The target was Septum formation-related domain-containing protein from Actinomyces.

Target sequence (residues cited without a prefix): MLVLGAVAAGGIYLATRTPSVPATEAQADQCIDSPSNEKPVVVDCDSEDAVYRVVANLWSEGMTDCVDAPGTEAVFEKLCLIPKDNDPEQALSTVEEGGCLTIDDIEAESPDATKSDCVPGAYPVQAVLHHIDQFSLATAGITTEHPCAEAGVESGSSFAWSFNHYTMFGISQTDYDFVFCLGEPQD

Starting antibody Fv (heavy chain H: and light chain L:, each numbered sequentially): VH: QVQLVQSGAEVKKPGASVKVSCKASGYTFLLAIINWVRQAPGQGLEWMGWIIPYDGNTNYAQKVQGRVTMTADTSTSTAYMDLRSLRSDDTAVYYCARARPGLGYTMMNVWGQGTTVTVSS VL: DIVMTQTPLSLSVTPGQPASISCKSSQSVKKSENINLLYWYLQKPGQPPQLLIYKARNRHSGVPDRFSGSGSGTDFTLKISRVEAEDVGIYYCMQGLQEPFTFGQGTKVEIK

Backbone model:
Amino acid sequence: MLVLGAVAAGGIYLATRTPSVPATEAQADQCIDSPSNEKPVVVDCDSEDAVYRVVANLWSEGMTDCVDAPGTEAVFEKLCLIPKDNDPEQALSTVEEGGCLTIDDIEAESPDATKSDCVPGAYPVQAVLHHIDQFSLATAGITTEHPCAEAGVESGSSFAWSFNHYTMFGISQTDYDFVFCLGEPQD
Amino acid sequence: QVQLVQSGAEVKKPGASVKVSCKASGYTFLLAIINWVRQAPGQGLEWMGWIIPYDGNTNYAQKVQGRVTMTADTSTSTAYMDLRSLRSDDTAVYYCARARPGLGYTMMNVWGQGTTVTVSS
Amino acid sequence: DIVMTQTPLSLSVTPGQPASISCKSSQSVKKSENINLLYWYLQKPGQPPQLLIYKARNRHSGVPDRFSGSGSGTDFTLKISRVEAEDVGIYYCMQGLQEPFTFGQGTKVEIK
């Protein structure tokens, strides 16, 4: 026991570096540094290097799509992510039919929407659509049936939103991850 | 800062043609429909048609059907309205107007400054 | 074609007083139970039209809350709770349900 005791207590052991775990191996509730780094890694969630918390690892959890991982705001490889300090229960990916959105300026070119209670002025969500082509949405109700109408709802407006995708090409850059079919603002 | 900036005033004789331009900025040109609306002197507003810049599809008001061609140049983000066989009753201010996707294509929320076309002998 | 009829065609208002403009369509402009494709525009002197109200009751961004739209089906109203000098111009309603999209004749609003 002399060797084990002395090594554990003193500097007899040479310092060893803990191998970094690739970010792609991260599991739910772990954190990663920036996916924009050359080789992103798992980090302690209390570290200043922590950028995202993992909502789900699609492979480990037998899932195929981050739209099925509520709380997600970003995607890297097979990881469904949220900025480490954001509340996953407030993410737009948790909004369902029957919920509501607050939209300060729906007419803005990039409206800022938040999940909200169904209070006066809020927009009721009548349907939630996934993976809608933005050019198809631009012609919707003119030369093609509107995607919301195809889903069985007559909506006067819609709000499109996408995860922050860090994963490269092969993913349609022209798709919205979500389209929220909206009713008229609450009275 | 969505803007539509139109070409300058035109004076034409009956039987001539006019091509009015509408240059868009501050948004993705392919994603929004451009309407054309005209206003004769002292008169109300008259819808002429629309164009979908993405695929070039158009729909024209019956009154101008056969005399109008609407086009879009995506490389310059510019819509055009070409009105042929001009008559004196085509004298008007011609406007382009954009509808924002997601709020319906009939909500004309941004208008060009207008182009005066005068048809006289 | 859907005919849009505005009344009155001219309105002279003391500053600070309310104004009301009626727009009636020859056919319903209702797309669905809560959606009416009815729009209000203001054309100030020497300017292009500007959107005030979309889908009957929604104020366009930047439009003062003294403007309100109401109505459904064939009968619509634009109200100005307190007319100001900057509100002078011609007000048009428009339907967007059926092509050709059609405008009312306009209501000229002036200050006394």

All structures and effects reported here were predicted by computation, not measured.

The first design carried H:N57D in CDR-H2, where the asparagine only grazed T143. It ranked worse than the starting Fv, which remained the baseline. The aspartate also just brushed T143, so the contacts did not explain the loss.

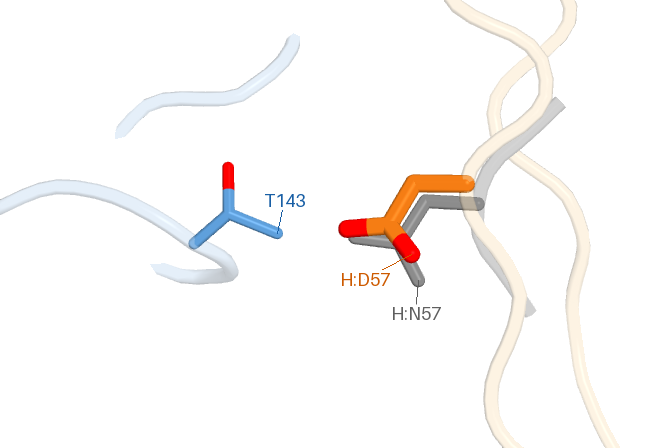
H:N57D near T143, with the old side chain gray, the new one orange and the target blue. Each close-up shows one of several predicted models, with close polar atoms joined by dashes; only those that persist from model to model count as bonds in the text.

Design 2 combined H:Y105F+L:N58Y. The CDR-H3 tyrosine had rested against I142, and the CDR-L2 asparagine had hydrogen-bonded to E184. The result was a large predicted loss, and the binder could not be placed reliably. A bulky ring may have disrupted the E184 bond, but either substitution could have been responsible.

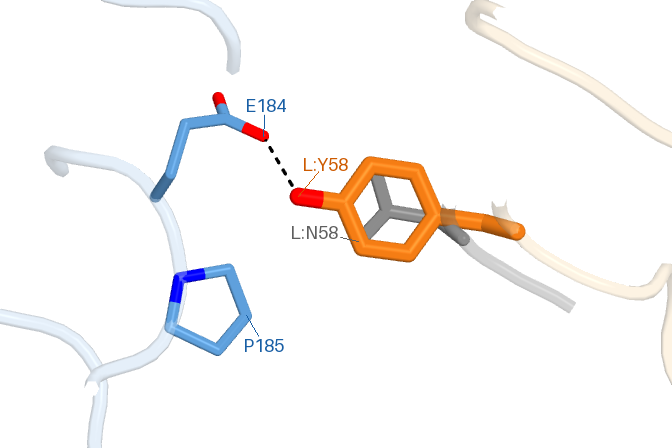
L:N58Y with target residues E184 and P185.

In design 3, H:R98N replaced a CDR-H3 arginine that formed a salt bridge with E109. This was predicted to be damaging. The asparagine found no stable partner, and the L:R57 salt bridge to D187 and L:N58 hydrogen bond to E184 also disappeared. A short, neutral side chain probably lacked the reach and charge to hold E109.

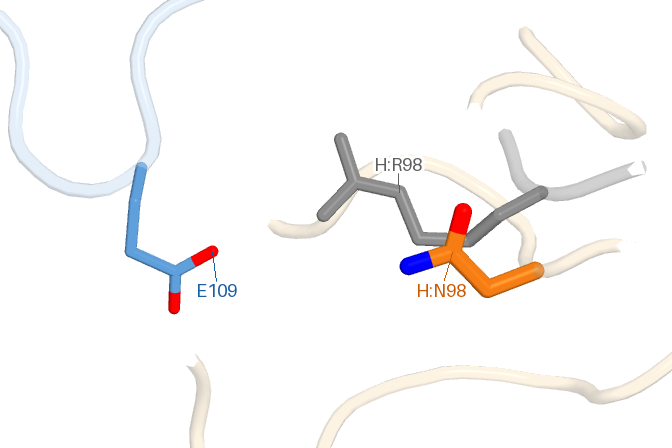
H:R98N with target residue E109.

Design 4 introduced H:I33L+L:Y54N+L:S61T. The CDR-H1 isoleucine had touched I142, the framework tyrosine had lain against E107, and the CDR-L2 serine had bonded to E107 through its backbone. The combination ranked better and became the baseline. H:L33 kept the I142 contact, L:N54 only skimmed E107, and L:T61 sat against D105 and hydrogen-bonded to it. Small polar groups may have suited this acidic loop, though no single substitution could be credited.

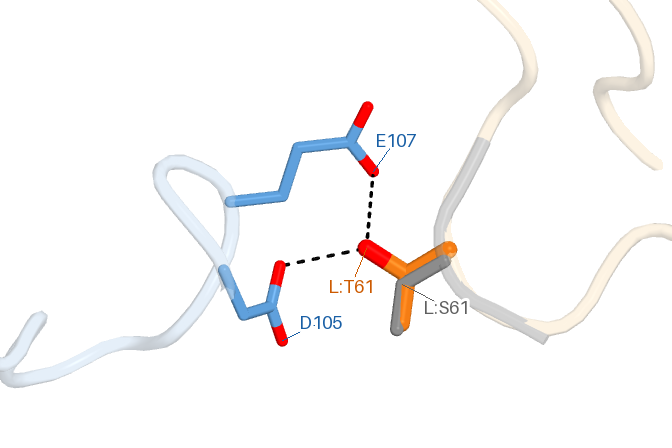
L:S61T with target residues D105 and E107.

Design 5 added H:N57D+L:R57W. H:N57 had scarcely reached T143, while L:R57, in CDR-L2, had made a salt bridge with D187 and a hydrogen bond to the P185 backbone. The pair brought a predicted gain and was carried forward. Neither new residue held a steady contact. Elsewhere, H:P101 met I142, H:R100 lost its bond to the A108 backbone, and H:L103 left I106, so the benefit may have come from CDR-H3 resettling. H:N57D alone had ranked worse, but on a different baseline, which left its role here uncertain.

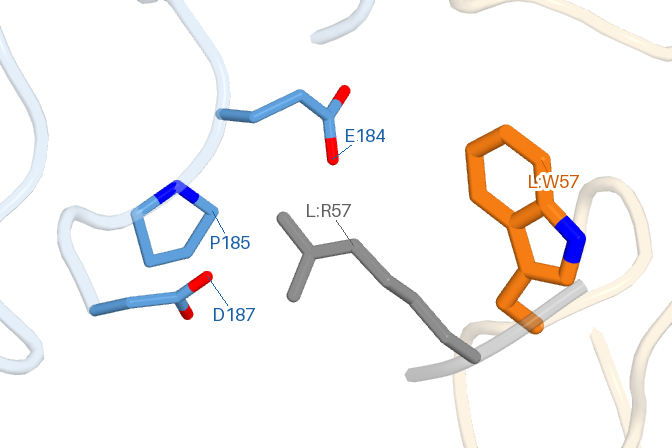
L:R57W with target residues E184, P185 and D187.

H:L33F+L:T61N made up design 6. In the baseline, the leucine touched T139 and I142, and the threonine hydrogen-bonded to D105 and the backbone of E107 and A108. This design ranked far worse. With no dependable model of the complex, crowding by either larger side chain was only a guess.

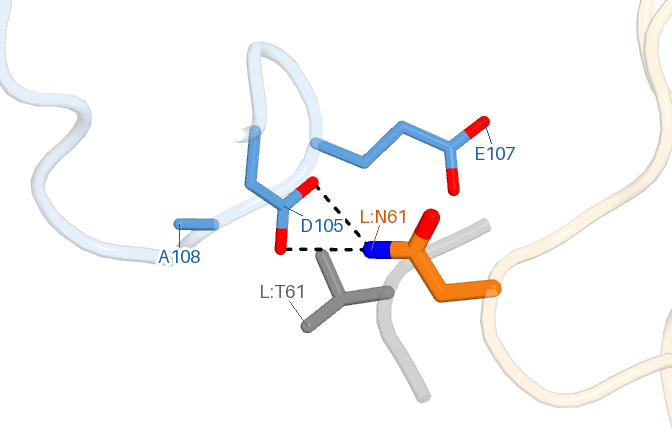
L:T61N with target residues D105, E107 and A108.

Design 7 contained H:Y105P+L:R59A+L:F101Y. The tyrosine now lay against G156, while the CDR-L2 arginine and CDR-L3 phenylalanine made glancing contacts with E107 and I142, respectively. A large predicted loss followed. The proline touched I142 instead of G156, the alanine stayed marginal, and the new tyrosine had no lasting contact. H:R100 also lost a salt bridge with E109, although other contacts formed. Proline may have distorted CDR-H3, but its effect was not isolated.

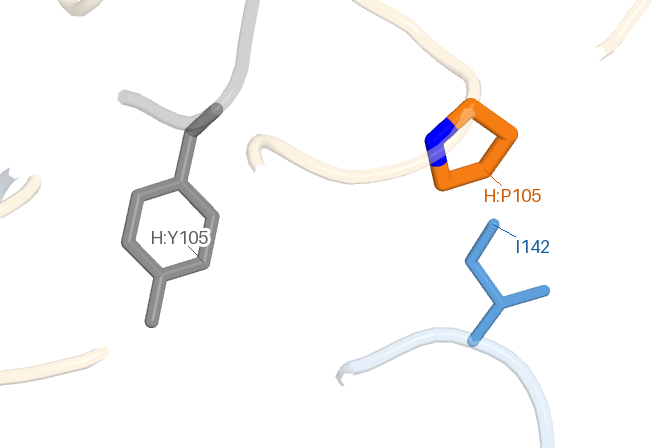
H:Y105P with target residue I142, the old binder overlaid on the new pose.

In design 8, H:I52M+L:T61R altered a CDR-H2 isoleucine that touched T139 and the threonine bonded to D105, E107 and A108. The pair was predicted to be highly damaging. Methionine reached both A138 and T139, and arginine formed a salt bridge with D105 without keeping the backbone bonds. Despite the complementary charge, one or both longer side chains may have fitted poorly.

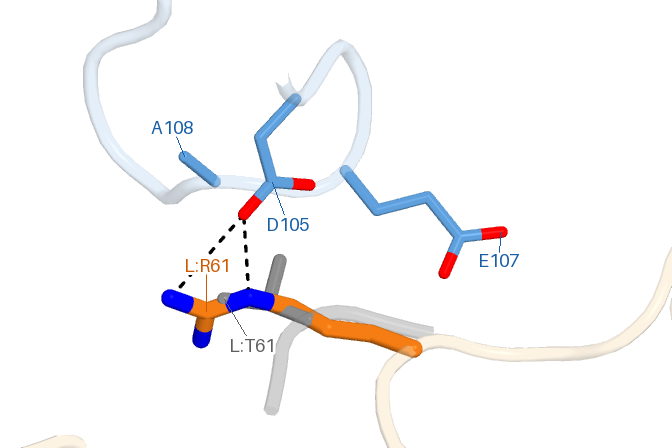
L:T61R with target residues D105, E107 and A108.

Design 9 changed that same threonine alone, with L:T61S restoring the starting residue. This was predicted to be advantageous, and the design became the baseline. Serine kept the D105 hydrogen bond and nestled against E107, while the bonds to the target backbone vanished. Those bonds were apparently dispensable, and a hydroxyl without threonine's methyl group may have fitted more easily.

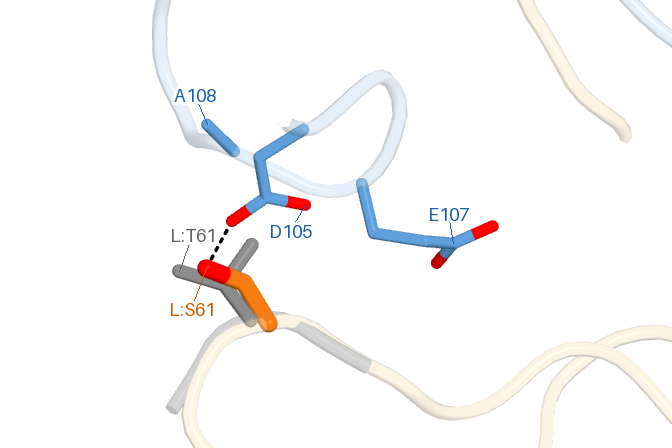
L:T61S with target residues D105, E107 and A108.

Design 10 applied H:L31S to a CDR-H1 leucine that leaned on Q134 and F135 in a target helix. It ranked far below the baseline. Serine merely grazed A138, and CDR-H3 lost contacts with A138, T139 and G156. The leucine's nonpolar bulk probably anchored the binder on the helix and helped position the neighbouring loop.

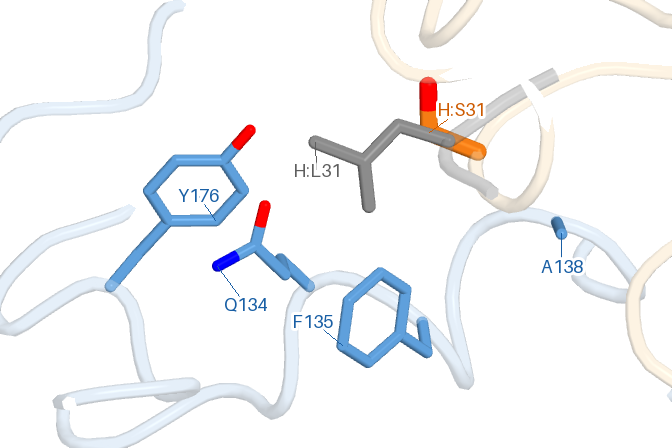
H:L31S with target residues Q134, F135, A138 and Y176.

Design 11 joined H:L31I+H:G102Q+L:H60R. Besides the leucine on Q134 and F135, it replaced a CDR-H3 glycine whose backbone bonded to H146 and the A138 backbone, and a CDR-L2 histidine hydrogen-bonded to E107. The predicted loss was large. Isoleucine retained only F135, the glutamine's backbone paired with that of S158, and arginine formed a salt bridge with E107. Rearrangement of CDR-H3 may have outweighed the new charge pair, though the three effects could not be separated.

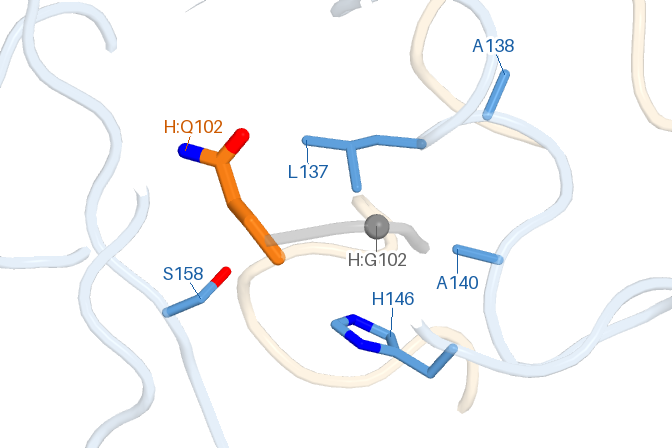
H:G102Q with target residues including A138, H146 and S158.

In design 12, L:N54Y+L:H60R exchanged two residues that both hydrogen-bonded to E107 in the baseline. It ranked much worse. Tyrosine preserved its bond, whereas arginine only lay against E107. CDR-L1 gained bonds to E154, but CDR-H3 lost contacts with A138, T139 and G156. Extra bulk around E107 may have pushed the binder out of its preferred seating.

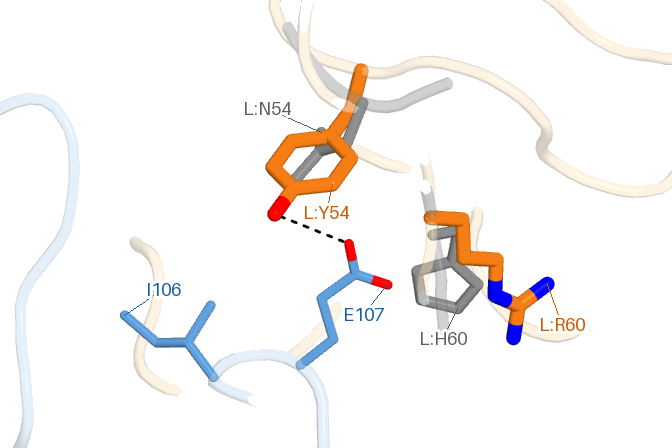
L:N54Y+L:H60R with target residues I106 and E107.

Design 13 brought H:L30H+H:L31E into CDR-H1, where both leucines touched F135 and H:L31 also met Q134. The substitutions were predicted to be severely damaging. Histidine stayed on F135, but glutamate only brushed Q134, A138 and Y176, and H:G102 lost its bonds to A138 and H146. As with serine, a polar residue at H:31 seemed a poor match for this patch, although the histidine may have contributed.

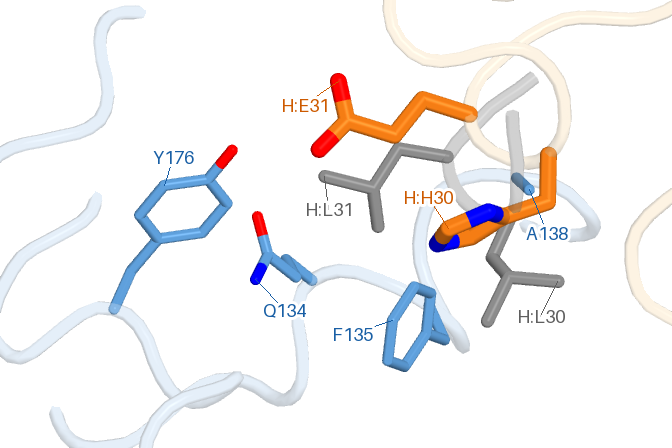
H:L30H+H:L31E with target residues Q134, F135, A138 and Y176.

With L:I35V, design 14 shortened a CDR-L1 side chain that rested on G156. The substitution was predicted to be tolerated, ranking about level with the baseline, and was not kept. Valine made only faint contact with S155 and G156, suggesting that isoleucine's extra carbon added little.

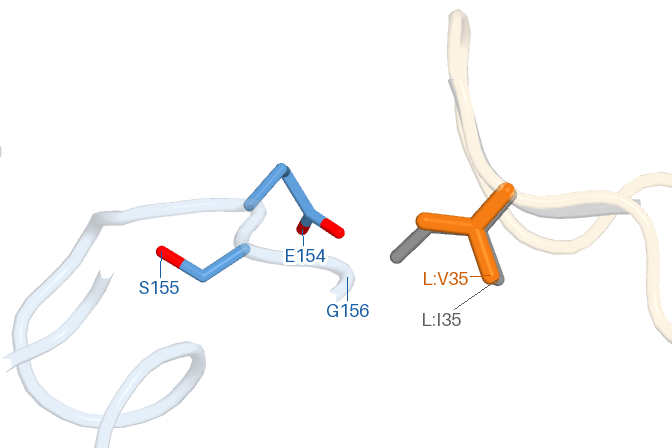
L:I35V with target residues E154, S155 and G156.

Design 15 combined H:G102P+L:N54Y+L:H60R, replacing the glycine bonded to A138 and H146 along with both residues bonded to E107. It produced a large predicted loss. The binder shifted on the target, with the proline backbone bonding to S158, tyrosine touching E107 and arginine forming a salt bridge to it. Proline is rigid and lacks a backbone NH, which may have reshaped CDR-H3, but the light-chain pair had already ranked far worse without it.

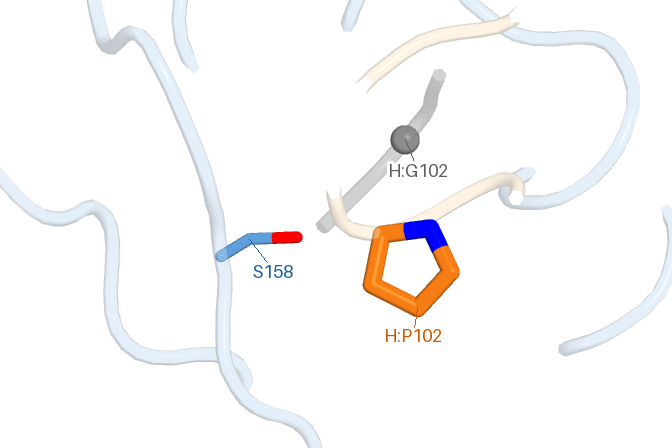
H:G102P with target residue S158, the old binder overlaid on the new pose.

Design 9 was the best overall. It differed from the start by H:I33L+H:N57D+L:Y54N+L:R57W, ranked far better, and had a confidently predicted interface.

Its sequence: VH: QVQLVQSGAEVKKPGASVKVSCKASGYTFLLALINWVRQAPGQGLEWMGWIIPYDGDTNYAQKVQGRVTMTADTSTSTAYMDLRSLRSDDTAVYYCARARPGLGYTMMNVWGQGTTVTVSS VL: DIVMTQTPLSLSVTPGQPASISCKSSQSVKKSENINLLYWYLQKPGQPPQLLINKAWNRHSGVPDRFSGSGSGTDFTLKISRVEAEDVGIYYCMQGLQEPFTFGQGTKVEIK

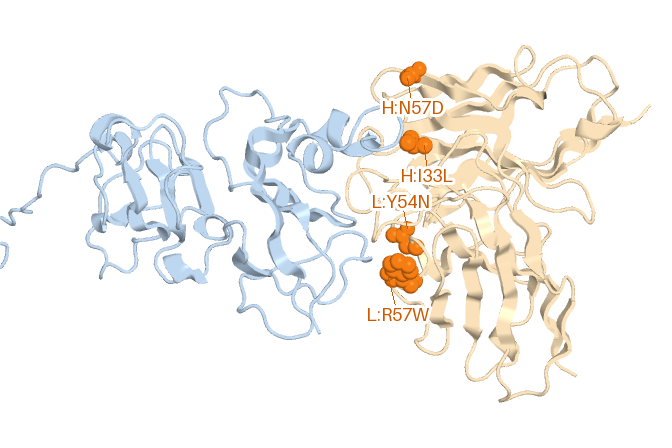
The final complex, with the target pale blue, the binder pale orange and side chains that differ from the start as orange spheres.

Against this target, the predictions favored nonpolar side chains over the helical patch and adjoining loop: H:L30, H:L31 and H:Y54 on F135, H:L33 and H:I52 on T139, and H:W50, H:P101 and H:M107 on I142. Among these, the evidence was clearest for leucine at H:31. At the acidic loop, they favored arginine at H:98 to pair with E109, joined by H:R100, and compact hydrogen-bonding residues facing D105 and E107, namely L:N54, L:H60 and L:S61. The best design also retained H:G102 and H:Y105, although these were varied only alongside other positions, while L:35 accepted isoleucine or valine.

The predictions argued against polar residues at H:31, combinations that added bulk around D105 and E107, and combinations that put new prolines into CDR-H3. A new salt bridge was no guarantee of a predicted gain, as every design that introduced arginine at L:60 or L:61 ranked far worse.